# Antibody variants against a bacterial sigma 54 modulation protein

The target was the bacterial sigma 54 modulation protein / S30EA ribosomal protein, or possibly one domain of it.

Target sequence: MQIQVNTDRHIPGDDTLTDSIREELQHSLKRFDEHVTRVEVHLSDQNSENRGGADDIRCLIEARIEGLQPNVVTHDAATIKQAFTGATDKMKRVLTTTIERMQSR

Starting antibody Fv, numbered sequentially along each chain: VH: QVQLVQSGAEVKKPGASVKVSCKASGYTFTSHAIHWVRQAPGQGLEWIGYIVPQADYKYYNQKFKNRVTMTRDTSTSTAYMELSRLRSEDTAVYYCARPSDSRRSFGMSFGIWGQGTTLTVSS VL: DIQMTQSPSSLSASVGDRVTITCKASQSLYGNGNNQLNWYQQKPGKAPKLLIYAASTLQSGVPSRFSGSGSGTDFTLTISPVQAEDFATYYCQQAAIFPATFGAGTKLELK

Structure prediction before any mutation:
């Protein structure tokens, strides 16, 4: 699967951060490799926008299976790692259900 | 054929609001983000934000965050952008656009564009 | 935001010429395994048309006389040979970090 990590200007990041996220996501979603063709991640910091302090990092994950509508999840947390981990866990659950439905038909 | 068709030209007074529509056809509407971009007369292009129709997720350029609202109606395959508290500086052509890659929701390589909607804001 | 500086602002050429347009980003556009730089053509009254993505990849249906090169912060669009239909305004755009940002444009005019 191809994995793309996107940030906004408020996320303190370099290639090390985005490479780390890509590697962890590749590992976490490995069992879906047969079906999932593309994964896209958008990390944003909402602290500069509407809120002070709490759960200000949002991770959005989109995953695609050929011929199906994209699966999209979001998770908000205080840190990049927590937001990413929460969104990844949600995506694993969504993909498991989606693939089970696809294979039962 | 993939196509985005926008609503017609608008003339508004300062302080008013405008809502521009973008009807998608030729592909599954919920499979891609819709981005909005504007171009003031004789000027370059300015990105406003995107909406992910599948999840009703929106992300706005911070410059517009307090004045823009993006929505969609999946039953009519139509995206909308509303801009409020209009000023003369908002006079521009407003485009909706979609990523080129049929497998990407919110990539920023725009191969599919609407025809544009001209907004004029004047007293 | 990433600032995009495009030069020249305008140039004149004849059919058959080789022209180059440059684009400089305020920071590296490398991400997700490529340079996240696009080129668009725009004719008066029309929406932009994507020519090049990922710095050097031709969009489907774009003639091979258009080519893109560069990496990091410095990018070039080359048109060789220029044809009559190529007189238009050209924009670079970074796709590396939200929000997307565009260069100010380069108007290519018939000499």
């Amino acid at each position: 699967m191809q994995i793309q990590v996107n940030t906004d200007r408020h996320i303190p990041g370099d290639d090390t951060l985005t490479d780390s996220i890509r590697e962890e996501l590749q590992h976490s979603l490995k069992r879906f490799d047969e079906h999932v063709t593309r994964v896209e991640v958008h990390l944003s910091d909402q602290n500069s926008e509407n809120r002070g302090g709490a759960d200000d990092i949002r991770c959005l994950i989109e995953a695609r299976i050929e011929g199906l509508q994209p699966n999209v999840v979001t998770h908000d947390a205080a840190t990049i790692k927590q937001a990413f981990t929460g969104a990844t866990d949600k995506m694993k659950r969504v993909l498991t259900t989606t693939i089970e439905r696809m294979q039962s038909r | 054929q993939v196509q985005l068709v926008q609503s017609g030209a608008e003339v508004k007074k300062p302080g008013a609001s405008v809502k521009v529509s973008c009807k998608a056809s030729g592909y599954t509407f919920t499979s891609h983000a819709i981005h909005w971009v504007r171009q003031a007369p004789g000027q370059g292009l300015e990105w406003i934000g995107y909406i992910v129709p599948q999840a009703d997720y929106k992300y706005y350029n911070q410059k517009f965050k307090n004045r823009v609202t993006m929505t969609r109606d999946t039953s009519t395959s139509t995206a909308y952008m509303e801009l409020s508290r209009l000023r003369s500086e908002d006079t521009a052509v407003y485009y909706c656009a979609r990523p080129s890659d049929s497998r990407r929701s919110f990539g920023m390589s725009f191969g599919i564009w609407g025809q544009g909607t001209t907004l004029t804001v004047s007293s | 935001d990433i600032q995009m500086t495009q030069s020249p602002s305008s140039l004149s050429a004849s059919v058959g010429d080789r022209v180059t347009i440059t684009c400089k980003a305020s920071q590296s556009l490398y991400g997700n395994g490529n340079n996240q730089l696009n080129w668009y053509q725009q004719k008066p009254g029309k929406a932009p048309k994507l020519l090049i993505y990922a710095a050097s990849t031709l969009q489907s249906g774009v003639p091979s006389r258009f080519s893109g090169s560069g990496s990091g912060t410095d990018f070039t669009l080359t048109i060789s040979p220029v044809q009559a239909e190529d007189f238009a305004t050209y924009y670079c755009q970074q796709a590396a970090i939200f929000p997307a940002t565009f260069g100010a444009g380069t108007k290519l005019e018939l000499k």

Nothing was measured in a lab: the structures were computed, and each effect was judged from the predicted interface.

Round 1. Mutating light-chain Ile97 to Phe gave a large predicted loss. In the starting design, this CDR-L3 isoleucine lay against target Asp8. With phenylalanine there, the antibody could no longer be placed reliably on the target. The ring may have been too bulky for the space, though there were no dependable new contacts to confirm it. The starting sequence remained the working design.

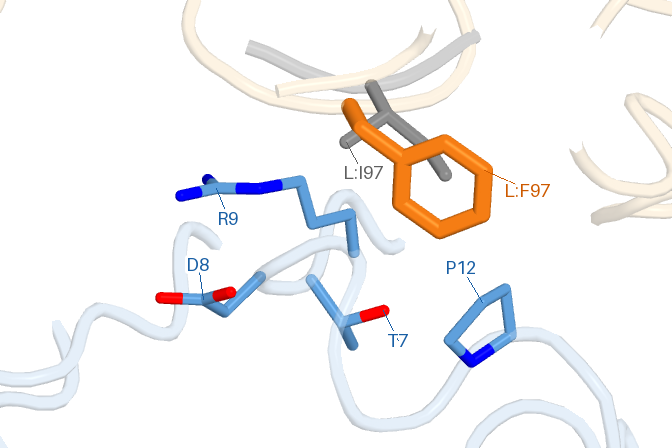
Light-chain Ile97 to Phe near target Thr7, Asp8 and Arg9, with the old side chain gray, the new one orange and target residues blue. These views use one predicted model apiece and draw its polar contacts as dashes; the text follows the consensus of the predictions, so the two can differ.

Round 2. Light-chain Asn32 to Leu brought a large predicted loss and was dropped. From CDR-L1, the asparagine rested against target Gln4 and Val5 and hydrogen-bonded to the Val5 backbone and to target Arg22. Leucine is similar in size, but its side chain cannot form hydrogen bonds, which probably explains why the variant had no well-defined binding position.

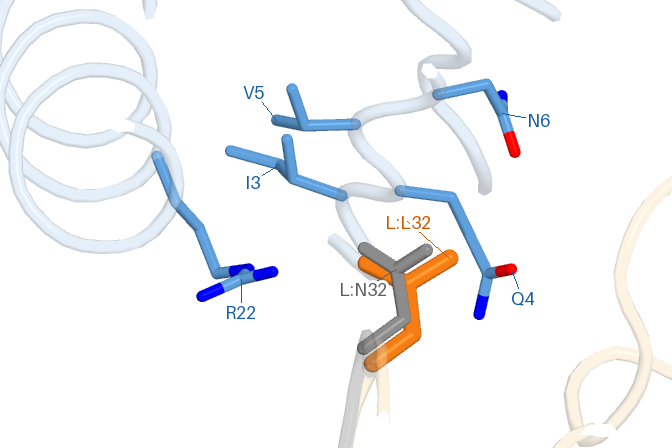
Light-chain Asn32 to Leu, overlaid on the earlier design's pose, beside target Gln4, Val5 and Arg22.

Round 3. Changing heavy-chain Tyr57 to Asp produced a large predicted loss. The CDR-H2 tyrosine had covered target Leu60 and Thr74, two strand residues that offer a ring some nonpolar surface. Aspartate is short and charged, so it was probably a poor partner for that patch. The modelled complex became uncertain, and the tyrosine stayed.

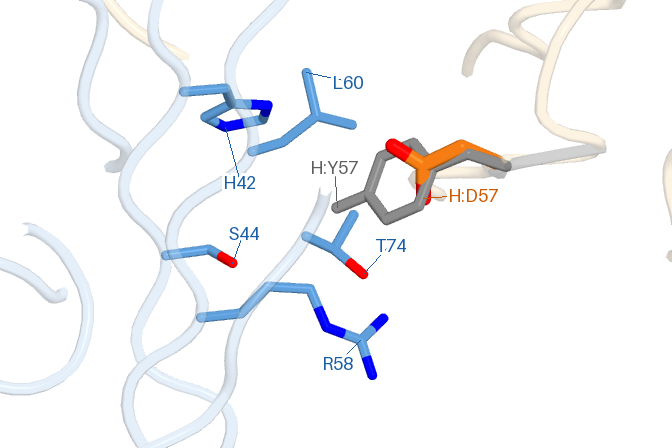
Heavy-chain Tyr57 to Asp, superimposed on the earlier design's pose, with target Arg58, Leu60 and Thr74.

Round 4. For light-chain Phe98 to Ile, the result was a large predicted loss. This CDR-L3 residue did two jobs: it packed against target Asn6, Asp8 and His42, and its backbone hydrogen-bonded to the backbone of target Thr7 and Arg9. The isoleucine variant gave no trustworthy arrangement and was set aside. Hydrophobicity alone was apparently not enough, which suggested that the reach or flat face of the ring mattered.

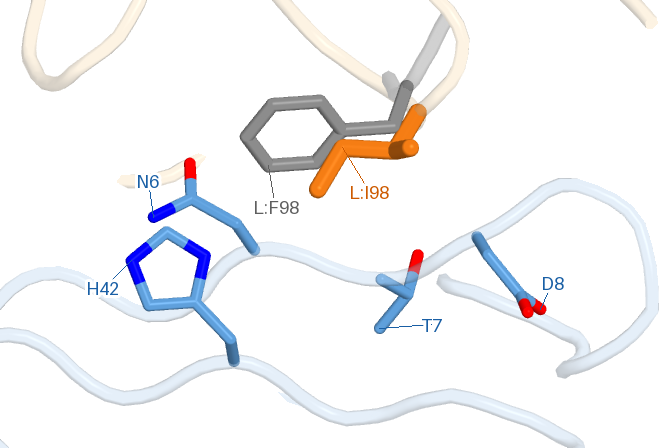
Light-chain Phe98 to Ile among target Asn6, Thr7, Asp8 and His42.

Round 5. Heavy-chain Phe106 to Asn led to a large predicted loss. The CDR-H3 ring had lain across target Glu40, Leu60 and Glu62, where it could meet both the leucine and the carbon stems of the glutamates. A small polar amide would probably leave much of that surface uncovered. The variant could not be positioned with confidence, so phenylalanine was retained.

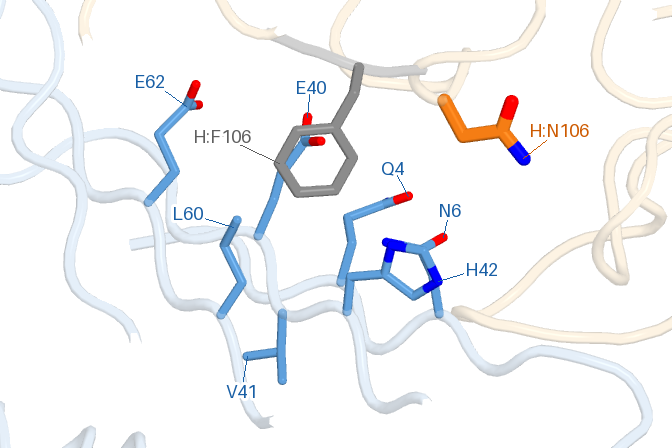
Heavy-chain Phe106 to Asn, laid onto the earlier design's pose, near target Glu40, Leu60 and Glu62.

Round 6. The mutation of heavy-chain Ala55 to Leu came out as a large predicted loss. The alanine, in CDR-H2, touched target Val72, whereas the leucine variant had no reliable placement. Leucine is chemically a reasonable neighbour for valine, so that contact alone did not explain the result. The working design was still the starting sequence.

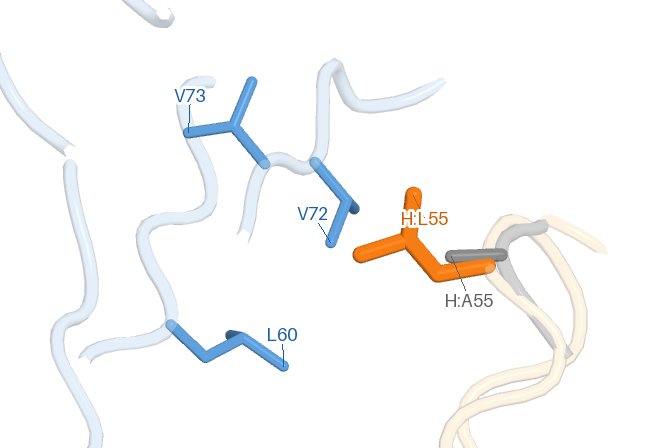
Heavy-chain Ala55 to Leu, overlaid on the earlier design's pose, with target Leu60, Val72 and Val73.

Round 7. Light-chain Gly31 to Ser gave a predicted gain. The CDR-L1 glycine had made no consistent contact with the target, and the serine only grazed target Val5. Elsewhere, heavy-chain Gln54 lost a hydrogen bond to target Gln69, so the contacts offered little explanation. Serine allows fewer backbone shapes than glycine and may have steadied the loop carrying light-chain Asn32. The mutation entered the working design.

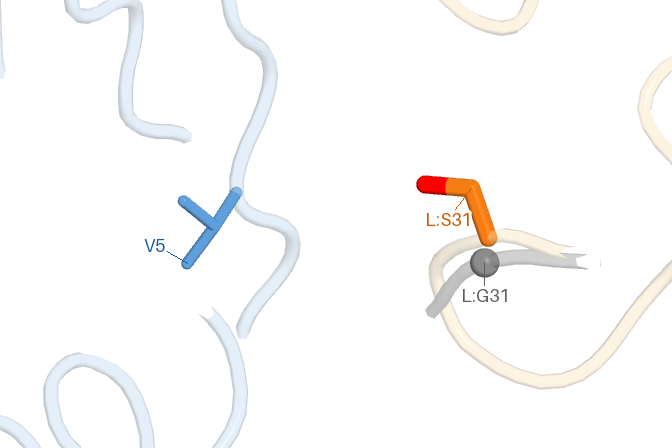
Light-chain Gly31 to Ser beside target Val5.

Round 8. Changing heavy-chain Phe29 to Leu yielded a predicted gain. Neither residue made steady contact with the target, leaving no direct explanation at the interface. This CDR-H1 position usually points into the antibody, so a smaller hydrophobic side chain might have adjusted how the loop sat. The working design now carried heavy-chain Leu29 along with light-chain Ser31.

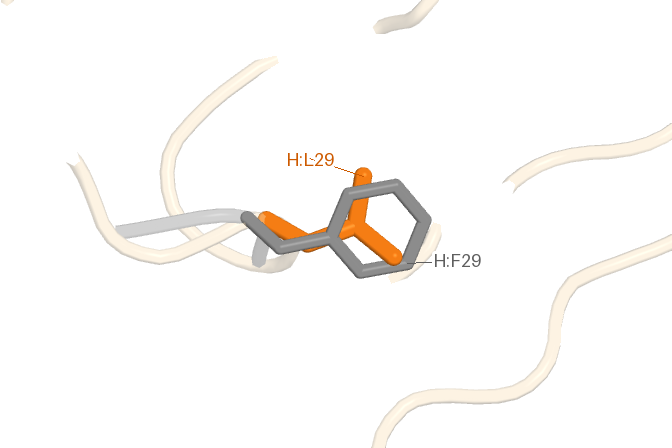
Heavy-chain Phe29 to Leu, with no target residue close enough to be drawn.

Round 9. Heavy-chain Ser102 to Arg caused a large predicted loss and was not kept. The CDR-H3 serine had lightly brushed target Arg64, and with arginine the position of the antibody became uncertain. A long, positive side chain may have been crowded or repelled there, particularly as it would have sat directly before heavy-chain Arg103 and Arg104.

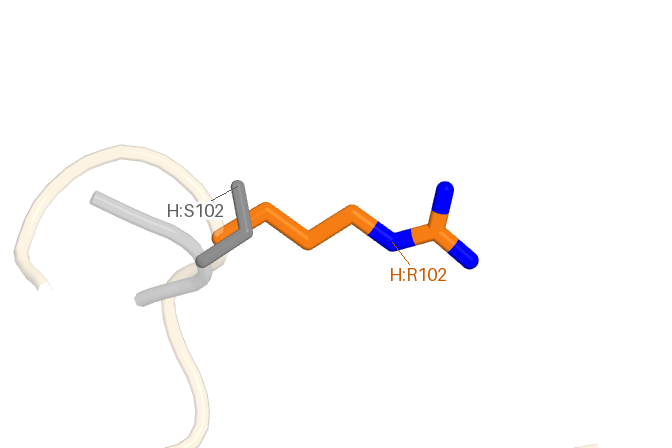
Heavy-chain Ser102 to Arg, superimposed on the earlier design's pose, with no target residue near enough to show.

Round 10. With heavy-chain Arg103 to Pro, the outcome was a predicted gain. The backbone of this CDR-H3 arginine had hydrogen-bonded to target Arg64, while the proline made only glancing contact with target Arg38. Further away, heavy-chain Val52 came to rest against target Val72, and the backbone of light-chain Ala96 gained a hydrogen bond to target Asn6. In the starting design, heavy-chain Arg103 had been close to the like charge of target Arg38, so proline may have helped by removing a positive charge, stiffening the loop, or both. It joined the two earlier mutations in the working design.

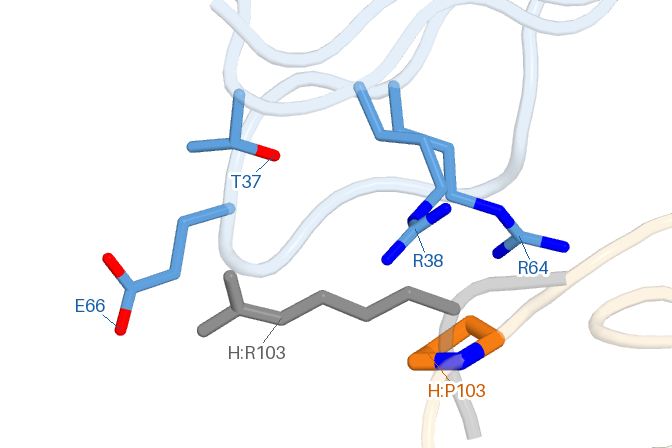
Heavy-chain Arg103 to Pro near target Thr37, Arg38, Arg64 and Glu66.

Round 11. Mutating light-chain Phe98 to Lys resulted in a large predicted loss. Lysine preserved the backbone hydrogen bonds to target Thr7 and Arg9 and the packing against Asp8, but gave up target Asn6 and His42. Heavy-chain Val52, Tyr57 and Tyr59 also lost their packing against target Val72, Thr74 and His42, respectively, although heavy-chain Tyr59 now leaned on target Asp8. The phenylalanine ring seemed to help seat CDR-H2 as well as its own loop, and it was kept.

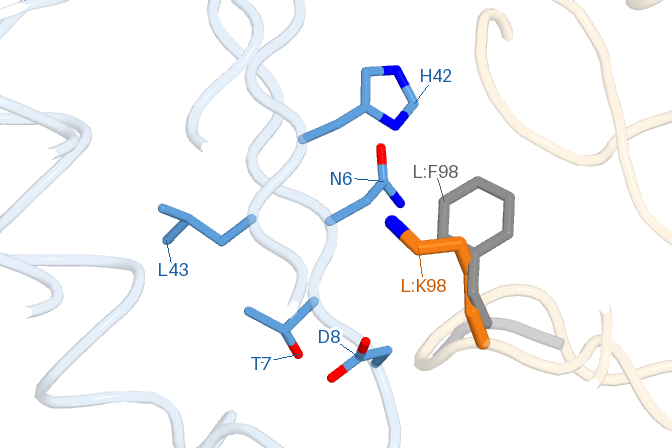
Light-chain Phe98 to Lys with target Asn6, Thr7, Asp8 and His42.

Round 12. Heavy-chain Met108 to Gln left the prediction essentially unchanged. The CDR-H3 methionine had only skimmed target Asn6, and glutamine made no lasting contact. Light-chain Tyr30 lost its packing against target Asp15, and light-chain Ala96 lost its backbone hydrogen bond to target Asn6, which suggested that neither interaction was essential. With no gain to carry forward, methionine stayed.

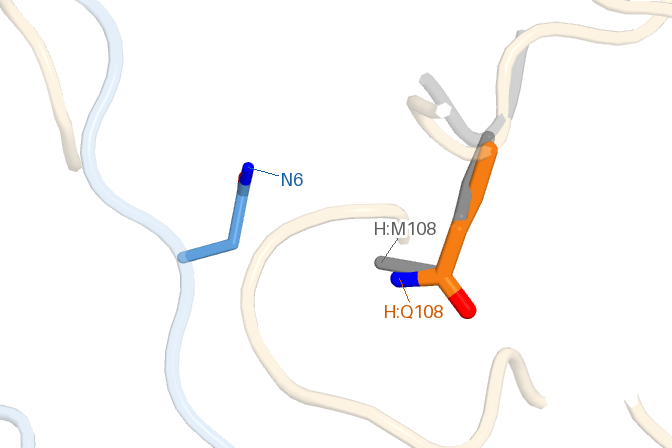
Heavy-chain Met108 to Gln beside target Asn6.

Round 13. Light-chain Phe98 to Ser showed a large predicted loss and was discarded. Like lysine, serine held the backbone bonds to target Thr7 and Arg9 and still touched Asp8, but no longer met target Asn6 or His42. Heavy-chain Tyr57 again left target Thr74, heavy-chain Tyr59 traded packing against target His42 for Asp8, and light-chain Ala96 lost its bond to target Asn6. Backbone pairing apparently could not make up for the missing ring.

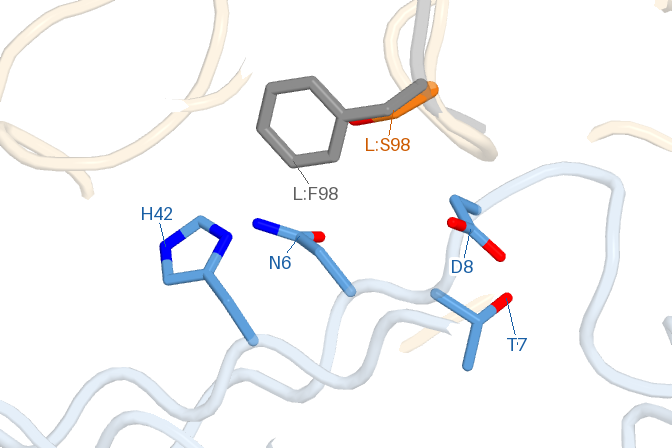
Light-chain Phe98 to Ser near target Asn6, Thr7, Asp8 and His42.

Round 14. The change of light-chain Phe98 to Trp was predicted to be about neutral. Tryptophan kept the backbone bonds, packed against target Asp8 and His42, and added a hydrogen bond to that histidine, though it no longer lay against target Asn6. The backbone of heavy-chain Pro103 gained a hydrogen bond to target Arg38, while light-chain Tyr30 left target Asp15. Set beside isoleucine, lysine and serine, this result pointed to a need for an aromatic ring against target His42. The working design retained phenylalanine.

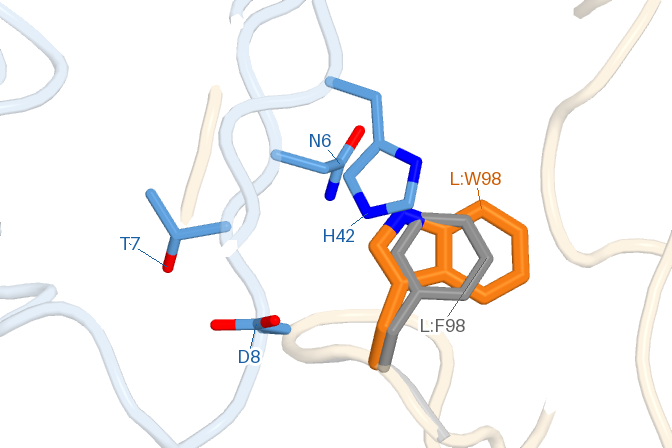
Light-chain Phe98 to Trp among target Asn6, Thr7, Asp8 and His42.

Round 15. Heavy-chain Tyr59 to Arg came with a large predicted loss. The CDR-H2 tyrosine had hydrogen-bonded to target Asp8 while lying against target His42 and Ser44. Arginine could in principle pair with the aspartate, yet no dependable complex emerged. The site probably suited a rigid ring with a polar tip better than a flexible charged chain, and tyrosine remained.

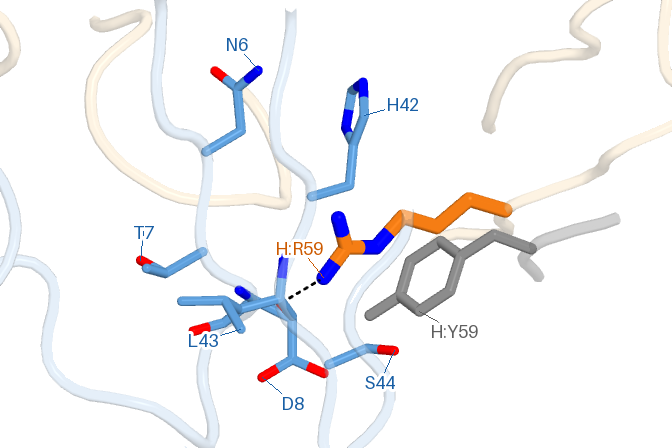
Heavy-chain Tyr59 to Arg with target Asp8, His42 and Ser44.

Round 16. Heavy-chain Ala55 to Leu, now made in the working design with its three mutations, brought no appreciable predicted change. Leucine touched target Val72 just as alanine had. Heavy-chain Gln54 lost its packing against target Pro70 and Val72, while light-chain Asn32 gained packing against target Arg22 and light-chain Gln36 formed a hydrogen bond to target Gln4. These shifts may have offset one another, and alanine was kept. The contrast with round 6 suggested that the cost of a mutation can depend on the rest of the sequence.

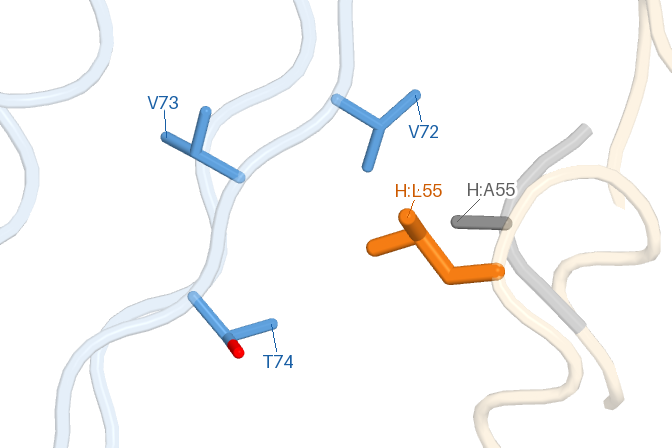
Heavy-chain Ala55 to Leu beside target Val72, Val73 and Thr74.

The best design of the series was the working design from round 10, which combined light-chain Gly31 to Ser, heavy-chain Phe29 to Leu and heavy-chain Arg103 to Pro. It showed a large predicted gain over the start, and its interface was modelled with confidence.

Final sequence: VH: QVQLVQSGAEVKKPGASVKVSCKASGYTLTSHAIHWVRQAPGQGLEWIGYIVPQADYKYYNQKFKNRVTMTRDTSTSTAYMELSRLRSEDTAVYYCARPSDSPRSFGMSFGIWGQGTTLTVSS VL: DIQMTQSPSSLSASVGDRVTITCKASQSLYSNGNNQLNWYQQKPGKAPKLLIYAASTLQSGVPSRFSGSGSGTDFTLTISPVQAEDFATYYCQQAAIFPATFGAGTKLELK

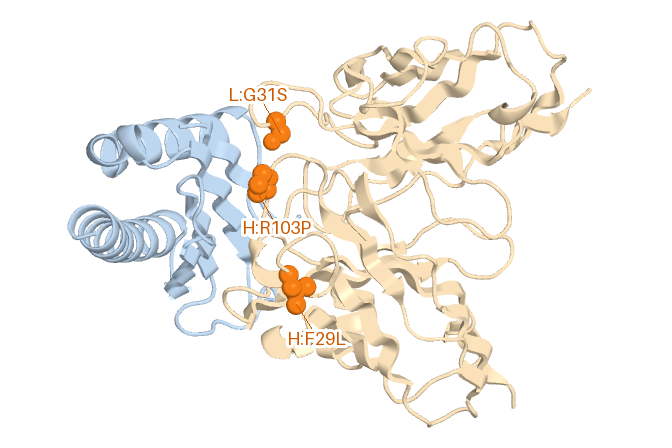
The whole final complex, with the target pale blue, the antibody pale orange and the side chains that differ from the start shown as orange spheres.

Against this target, the predictions favored aromatic side chains laid over the strands and the loop around target Asp8. Light-chain position 98 needed a ring against target His42, with phenylalanine and tryptophan serving about equally. Heavy-chain Tyr57 covered target Leu60 and Thr74, and heavy-chain Tyr59 combined ring packing with a hydrogen bond to target Asp8. Heavy-chain Phe106 mattered in the starting design, although it was not among the contacts identified in the final model. Alongside the rings, the predictions favored asparagine at light-chain position 32, hydrogen-bonding to target Val5 and Arg22, and isoleucine over phenylalanine at light-chain position 97.

The changes to avoid, on these predictions, were replacing those rings with nonaromatic residues, removing the amide of light-chain Asn32, and placing arginine at heavy-chain position 59 or 102. The predicted gains came from leaving the main contact residues in place and changing nearby loop positions. The favored choices there were light-chain Ser31, heavy-chain Leu29 and heavy-chain Pro103, which themselves touched the target lightly or not at all.